# Tuning a minibinder against a phage tail assembly protein

The target is a phage tail assembly protein from Pseudomonadota, possibly just one domain of it.

Target sequence: MTLAKRIAAKRADQQRGFSDVEEWGEADNPLRLYFTQVSARDIEKVQRKYPNFLAEPSMSAMVEMIIVKSEDEDGEKAFTLEDKSILLGEPVNVIAKVFGSIFDTDSPEDHLKN

Starting binder: MSEESRKILRVIAEFLPIIARLLDGDNGNDPSTRQKVGVLLRWIAMLLREVAENEERERRRRRRS

This is the structural model for those sequences.
Amino acid sequence: MTLAKRIAAKRADQQRGFSDVEEWGEADNPLRLYFTQVSARDIEKVQRKYPNFLAEPSMSAMVEMIIVKSEDEDGEKAFTLEDKSILLGEPVNVIAKVFGSIFDTDSPEDHLKN
Amino acid sequence: MSEESRKILRVIAEFLPIIARLLDGDNGNDPSTRQKVGVLLRWIAMLLREVAENEERERRRRRRS
Repeated sequence: MTLAKRIAAKRADQQRGFSDVEEWGEADNPLRLYFTQVSARDIEKVQRKYPNFLAEPSMSAMVEMIIVKSEDEDGEKAFTLEDKSILLGEPVNVIAKVFGSIFDTDSPEDHLKN
Repeated sequence: MSEESRKILRVIAEFLPIIARLLDGDNGNDPSTRQKVGVLLRWIAMLLREVAENEERERRRRRRS
């Protein structure tokens, strides 16, 4: 097994971060969205549509990132690209909360900062 | 200040500690970590601009009504 394949396998075993979105839930049951760590591929997917995403973020680029990263509890994509117009209709604070949560996945705590 | 603006400001305040945690980690000078911090800082700047524009629009609407 190559080093790159060992790296990919170790990444696949990592626990996902999550965000509870009260605004998208029902009856005091927030919708939980799950996120794997942000990868170079994730950034590249958004940059393909929004080449200045890293320098000049926009609401549309934020929503694109949310669609790329959001999973349900089973690891399936929570949104499709067809959902973009619906998500762009949501309040800015809700979109911002979900977007920021994507970056709140824990980095490996191998033996640092404890 | 409008309720929407307050909610946006609360979100910004909630994610500033995330930026601090990324920078305080042993990998804080790592290029991928610096890229994530840069994205988050530009995102916060955009949100602050949205708050300022929203407050200006609300002030104009109240003056017209």

Every structure and binding outcome here comes from a model, and none has been measured.

## Round 1: K7→Y

The prediction for K7→Y is that binding goes down. This trades a flexible positive charge in binder helix 1 for an aromatic ring. Neither version can be placed reliably on the target, so contacts can't explain the drop. The starting design remains the current lead.

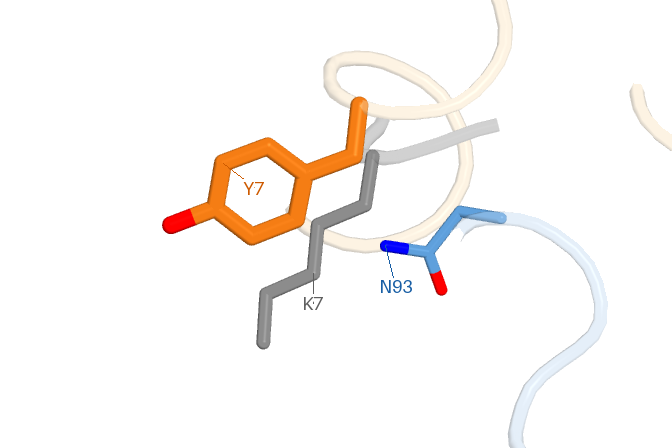
K7→Y near target N93, with the old side chain gray, the new one orange and target residues blue. Dashes in these pictures mark polar contacts in a single prediction; the description keeps to bonds found in a majority of the models.

## Round 2: V39→I

The predicted outcome of V39→I is no real change in binding. Unlike the start, this variant has a definable fit, with the slightly larger helix 2 side chain against target F53, L54, F99 and F103. Isoleucine suits that greasy patch, but the mutation isn't kept.

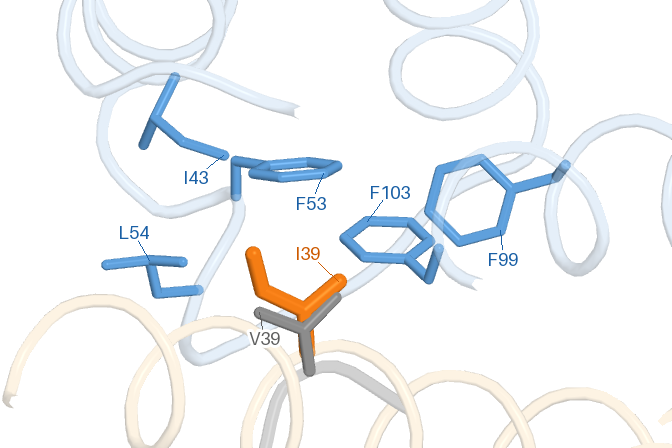
V39→I with target I43, F53, L54, F99 and F103.

## Round 3: R42→K/W43→N/L47→F

In the R42→K/W43→N/L47→F variant, the modelled interaction is weakened. Asparagine replaces a big hydrophobic ring in helix 2, which could cost burial, but neither design docks convincingly and the three effects can't be separated. The current lead stays.

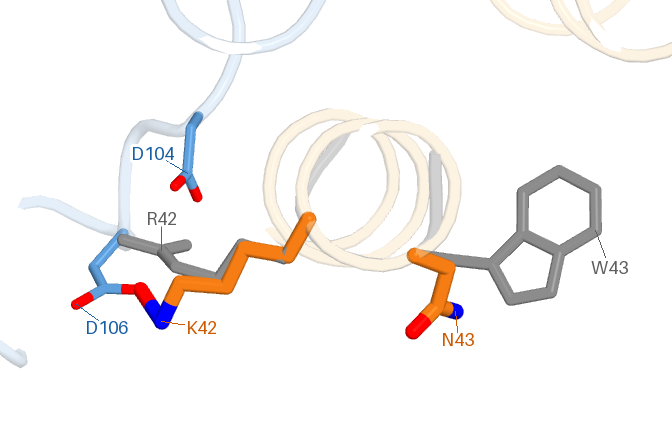
R42→K and W43→N with target D104 and D106, the old binder overlaid on the new pose.

## Round 4: R21→G/K36→H

For R21→G/K36→H, predicted binding strength holds about level. Each helix gives up a long, positively charged side chain. The binder's placement is uncertain before and after, so this says little about either site, and neither mutation is retained.

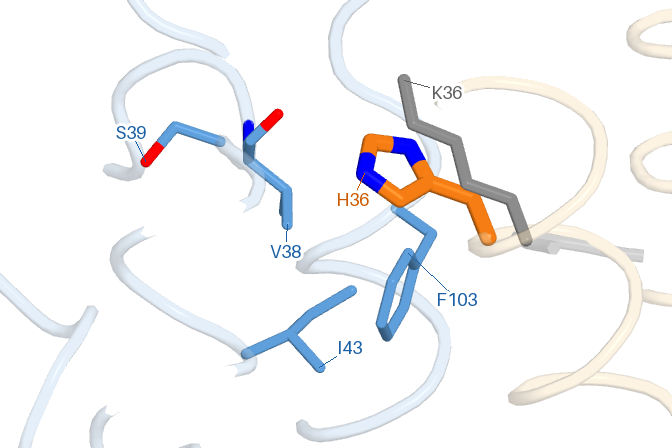
K36→H with target V38, S39, I43 and F103.

## Round 5: D26→L

The computed call for D26→L is that binding stays flat. A hydrophobic residue replaces an acid in the loop between the binder's helices, and there is still no trustworthy fit to interpret. The starting design carries on.

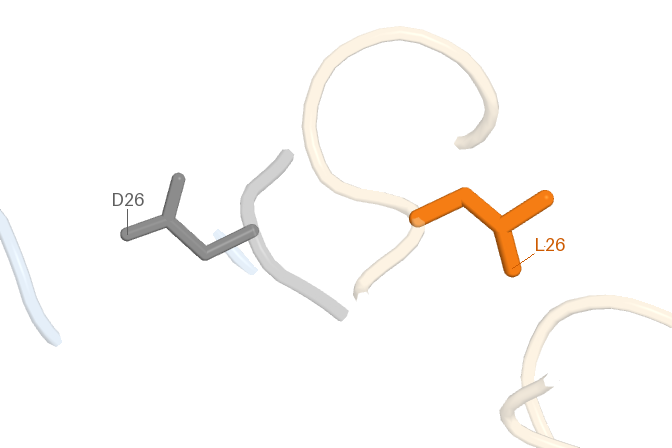
D26→L with the old binder overlaid on the new pose and no target residue close enough to draw.

## Round 6: Q35→A/R42→A

The outcome of Q35→A/R42→A is a predicted gain in binding. The binder now settles onto the target, with A42 against target L54 and P57 and A35 grazing target I43. Trimming two long polar side chains plausibly lets helix 2 approach this hydrophobic surface, though neither is tested alone. The pair becomes the current lead.

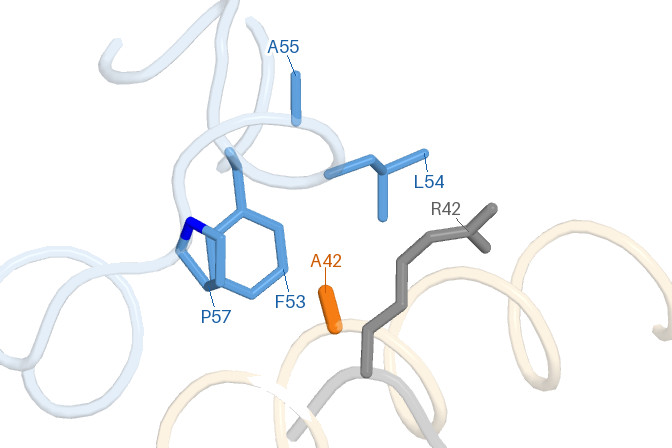
R42→A with target F53, L54, A55 and P57.

## Round 7: M46→F/E50→P

With M46→F/E50→P, the predicted interaction is greatly weakened. In the current lead, binder M46 lies across target P57, S58, M59 and M62, and E50 rests on target V92. The variant loses any reliable placement. A rigid ring may fit worse than flexible methionine, and proline tends to disrupt a helix, so either could be responsible. Both are dropped.

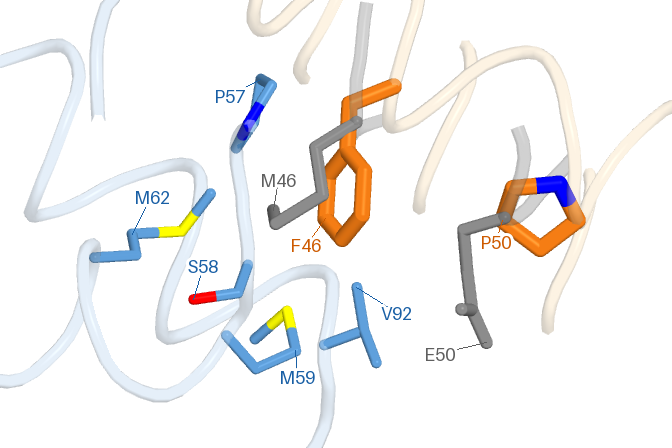
M46→F and E50→P with target P57, S58, M59, M62 and V92.

## Round 8: R21→W/R49→Y

For R21→W/R49→Y, modelled binding strength shrinks sharply. Binder R21 forms a salt bridge with target D104, while R49 only brushes target P57. With both aromatics in place, the fit becomes uncertain. Tryptophan can't replace the charge pair, making it the likelier culprit, but it isn't isolated. Both arginines stay.

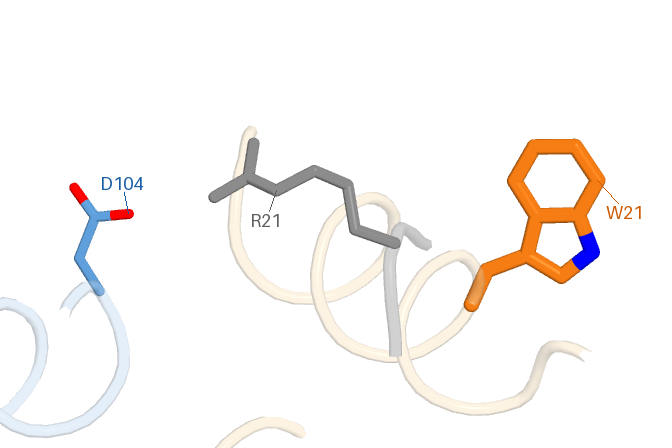
R21→W near target D104, the variant overlaid on the earlier design's pose.

## Round 9: K36→F

The prediction for K36→F is that binding goes far down. Binder K36 lies along target V38 and F103 and hydrogen bonds to the V38 backbone. With phenylalanine, no dependable fit remains. Lysine's slim chain and polar tip seem to suit this spot better than a rigid ring, despite the hydrophobic neighbors. K36 stays.

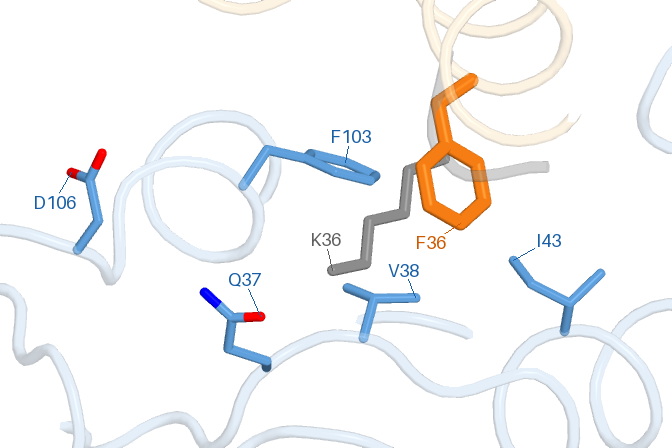
K36→F with target Q37, V38, I43, F103 and D106.

## Round 10: I8→V/A42→I/M46→Q

The predicted outcome of I8→V/A42→I/M46→Q is a large loss of binding. Three contact sites change together: binder I8 against target V92 and N93, A42 against target L54 and P57, and M46 along target P57 to M59 and M62. The variant can't be positioned with confidence. Valine shortens the reach, isoleucine may crowd, and glutamine adds polarity, but the blame can't be divided. None is kept.

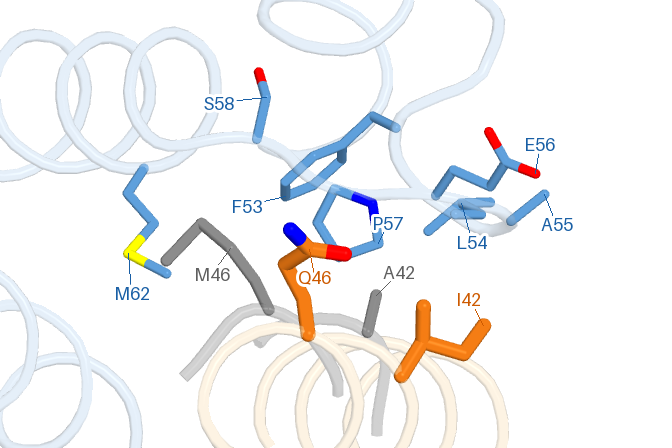
A42→I and M46→Q with target F53, L54, P57, S58 and M62 among the residues drawn.

## Round 11: K36→D/R49→K

In the K36→D/R49→K variant, the modelled interaction is much weaker, and the docking becomes unreliable. R49→K is a conservative swap at a marginal contact. Aspartate at 36 is the stronger suspect, being too short to follow lysine along target V38 and F103 and unable to donate its hydrogen bond. The current lead stands.

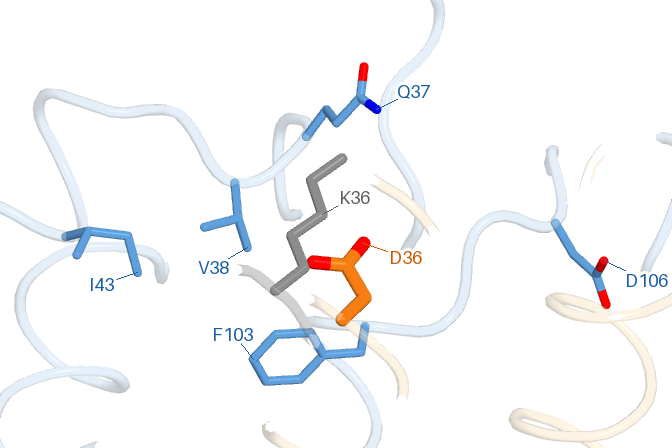
K36→D with target Q37, V38, I43, F103 and D106.

## Round 12: V11→R/A42→N

For V11→R/A42→N, predicted binding strength shrinks. Binder V11 sits against target A96 and K97, and A42 against target L54 and P57, while the variant has no clear placement. Arginine brings bulk and positive charge next to a lysine, and asparagine puts an amide on a nonpolar patch. Either might hurt, and both are discarded.

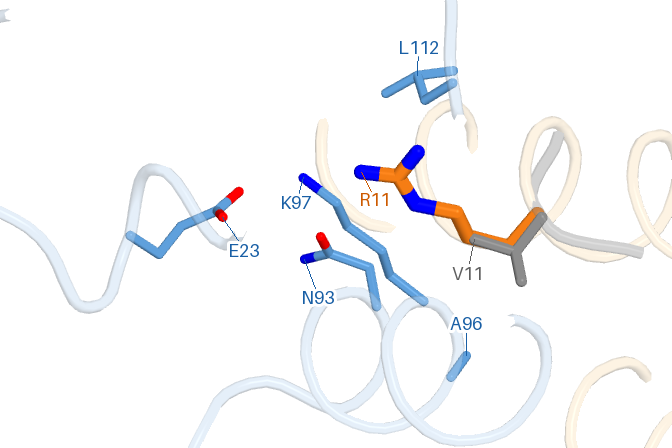
V11→R with target E23, N93, A96, K97 and L112.

## Round 13: W43→F

The computed call for W43→F is that binding goes up by a lot. The tryptophan in helix 2 contacts target M62, A96, F99 and G100. Phenylalanine keeps M62 and F99 and trades the others for target F53, P57 and A61.

Helix 1 adjusts too: binder F15 leaves target S101 and picks up A96 and F99, and binder I18 reaches target G100. The smaller ring seems to seat better and leave room for its neighbors. The gain comes even though binder K36 loses its backbone hydrogen bond and V39 loses touch with target I43. This is the new current lead.

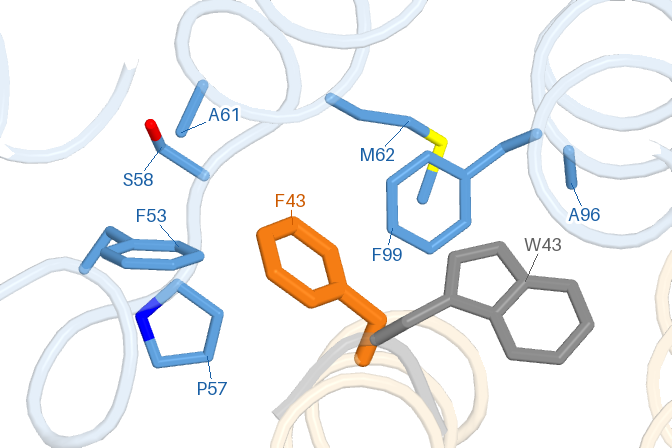
W43→F with target F53, P57, S58, A61, M62, A96 and F99.

## Round 14: I18→N/L22→V/K36→Y

The outcome of I18→N/L22→V/K36→Y is a steep predicted loss of binding. All three binder residues border target F103: I18 also meets target G100 and D104, L22 makes only slight contact, and K36 also meets target V38. The variant has no credible fit. A polar residue at 18 may spoil the packing, and a ring at 36 echoes round 9, but neither is isolated here. All three are dropped.

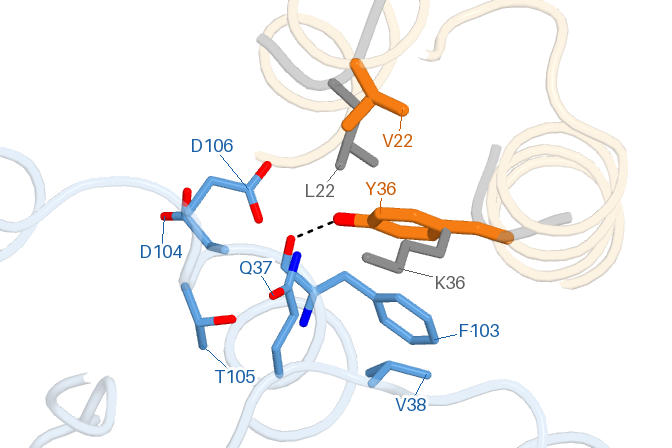
K36→Y and L22→V with target Q37, V38, F103, D104, T105 and D106.

## Round 15: N27→R

In the N27→R variant, the predicted interaction is preserved. The binder's loop asparagine has no consistent partner, and arginine just skims target D106. The charges are complementary, but such a glancing contact apparently adds little. N27 stays.

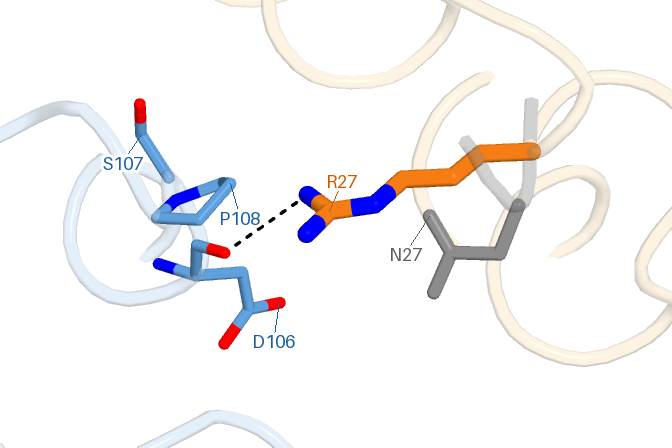
N27→R with target D106, S107 and P108.

## Round 16: I18→M/V39→I

For I18→M/V39→I, modelled binding strength stays about the same. Binder M18 keeps target G100 and F103 but loses D104. I39 adds target I43 to valine's partners, F53, L54, F99 and F103, while binder K36 slips off target V38. Both sites stay hydrophobic, and the small gains and losses may cancel. The current lead is unchanged.

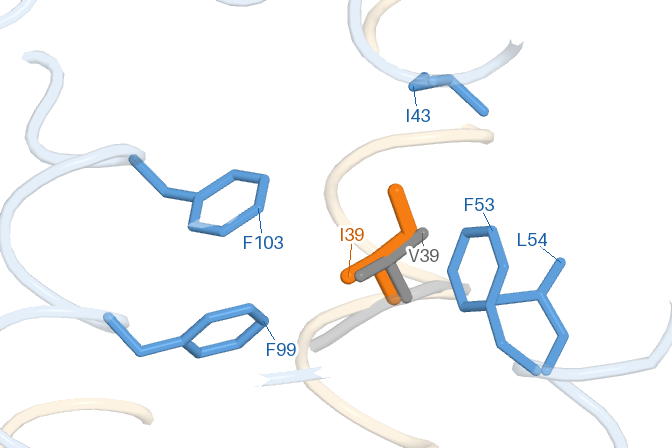
V39→I with target I43, F53, L54, F99 and F103.

## Round 17: R21→M/L22→K/R49→H

The prediction for R21→M/L22→K/R49→H is that binding falls a long way. Methionine at 21 gives up the salt bridge to target D104 and only grazes target D106, and binder I18 loses target G100. K22 does lie against target F103 and hydrogen bond to its backbone, while position 49 has no lasting contact either way. The missing salt bridge is the likeliest cause, consistent with round 8, though again not isolated. The set is dropped.

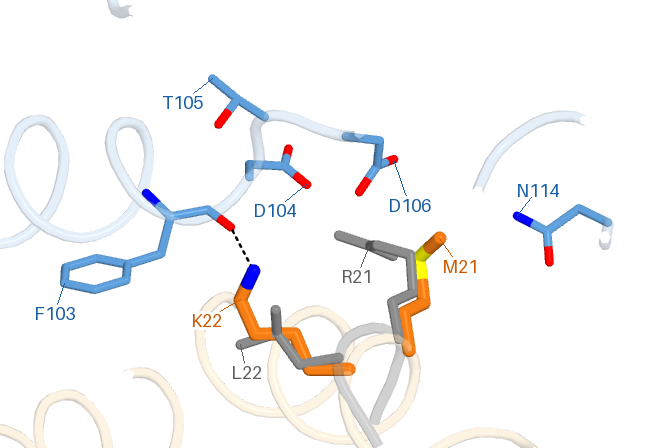
R21→M and L22→K with target F103, D104, T105, D106 and N114.

## Round 18: L22→K/D26→P/V39→I

The predicted outcome of L22→K/D26→P/V39→I is a gain in binding. Where leucine hardly reaches target F103, K22 lies against it, hydrogen bonds to its backbone and forms a salt bridge with target D106, this time with binder R21 intact. I39 again adds target I43, and loop position 26 has no steady partner before or after.

K22 is a tempting explanation, since V39→I brings no clear gain in rounds 2 and 16, but proline could also help by stiffening the loop. All three are carried forward.

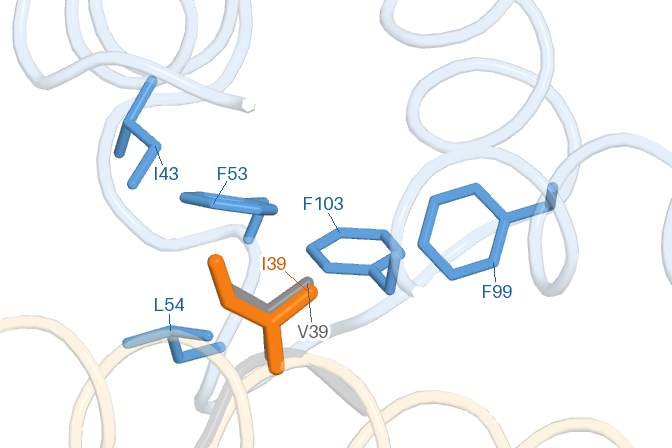
V39→I with target I43, F53, L54, F99 and F103.

## What this target wants from a binder

The best design is the one from round 18, carrying L22→K/D26→P/Q35→A/V39→I/R42→A/W43→F. It has a confidently modelled interface and far better predicted binding than the start.

Final binder: MSEESRKILRVIAEFLPIIARKLDGPNGNDPSTRAKVGILLAFIAMLLREVAENEERERRRRRRS

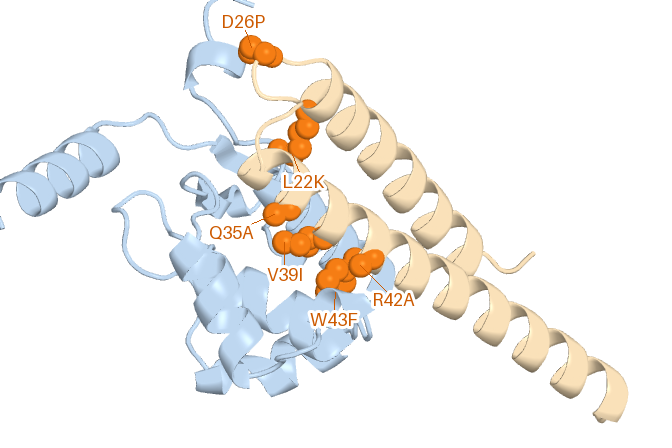
The whole final complex, with the target pale blue, the binder pale orange and side chains that differ from the start as orange spheres.

The predictions favor a well-fitted hydrophobic center. Binder F43 sits among target F53, P57, A61, M62 and F99, and its replacement of tryptophan is the only single mutation with a predicted gain. Around it, binder position 39 takes valine or isoleucine against target F53, L54, F99 and F103, and small A42 meets target L54. Binder L40 covers target F103, flexible M46 spans target P57 to M59, and L47 meets target M62 and A96. Helix 1 adds nonpolar I8, V11, F15 and I18 along the target stretch from V92 to D104.

At the edge, the predictions favor long, positively charged side chains: binder R21 for target D104, K22 for target F103 and D106, and K36 along target V38 and F103.

Once the binder has a defined fit, the models argue against rings or aspartate at binder position 36 and against removing the charge at 21. They also disfavor variants with larger residues at 42, polar ones at 11, 18 or 46, or proline in helix 2. Apart from K36→F, those warnings come from combined mutations, so each is tentative.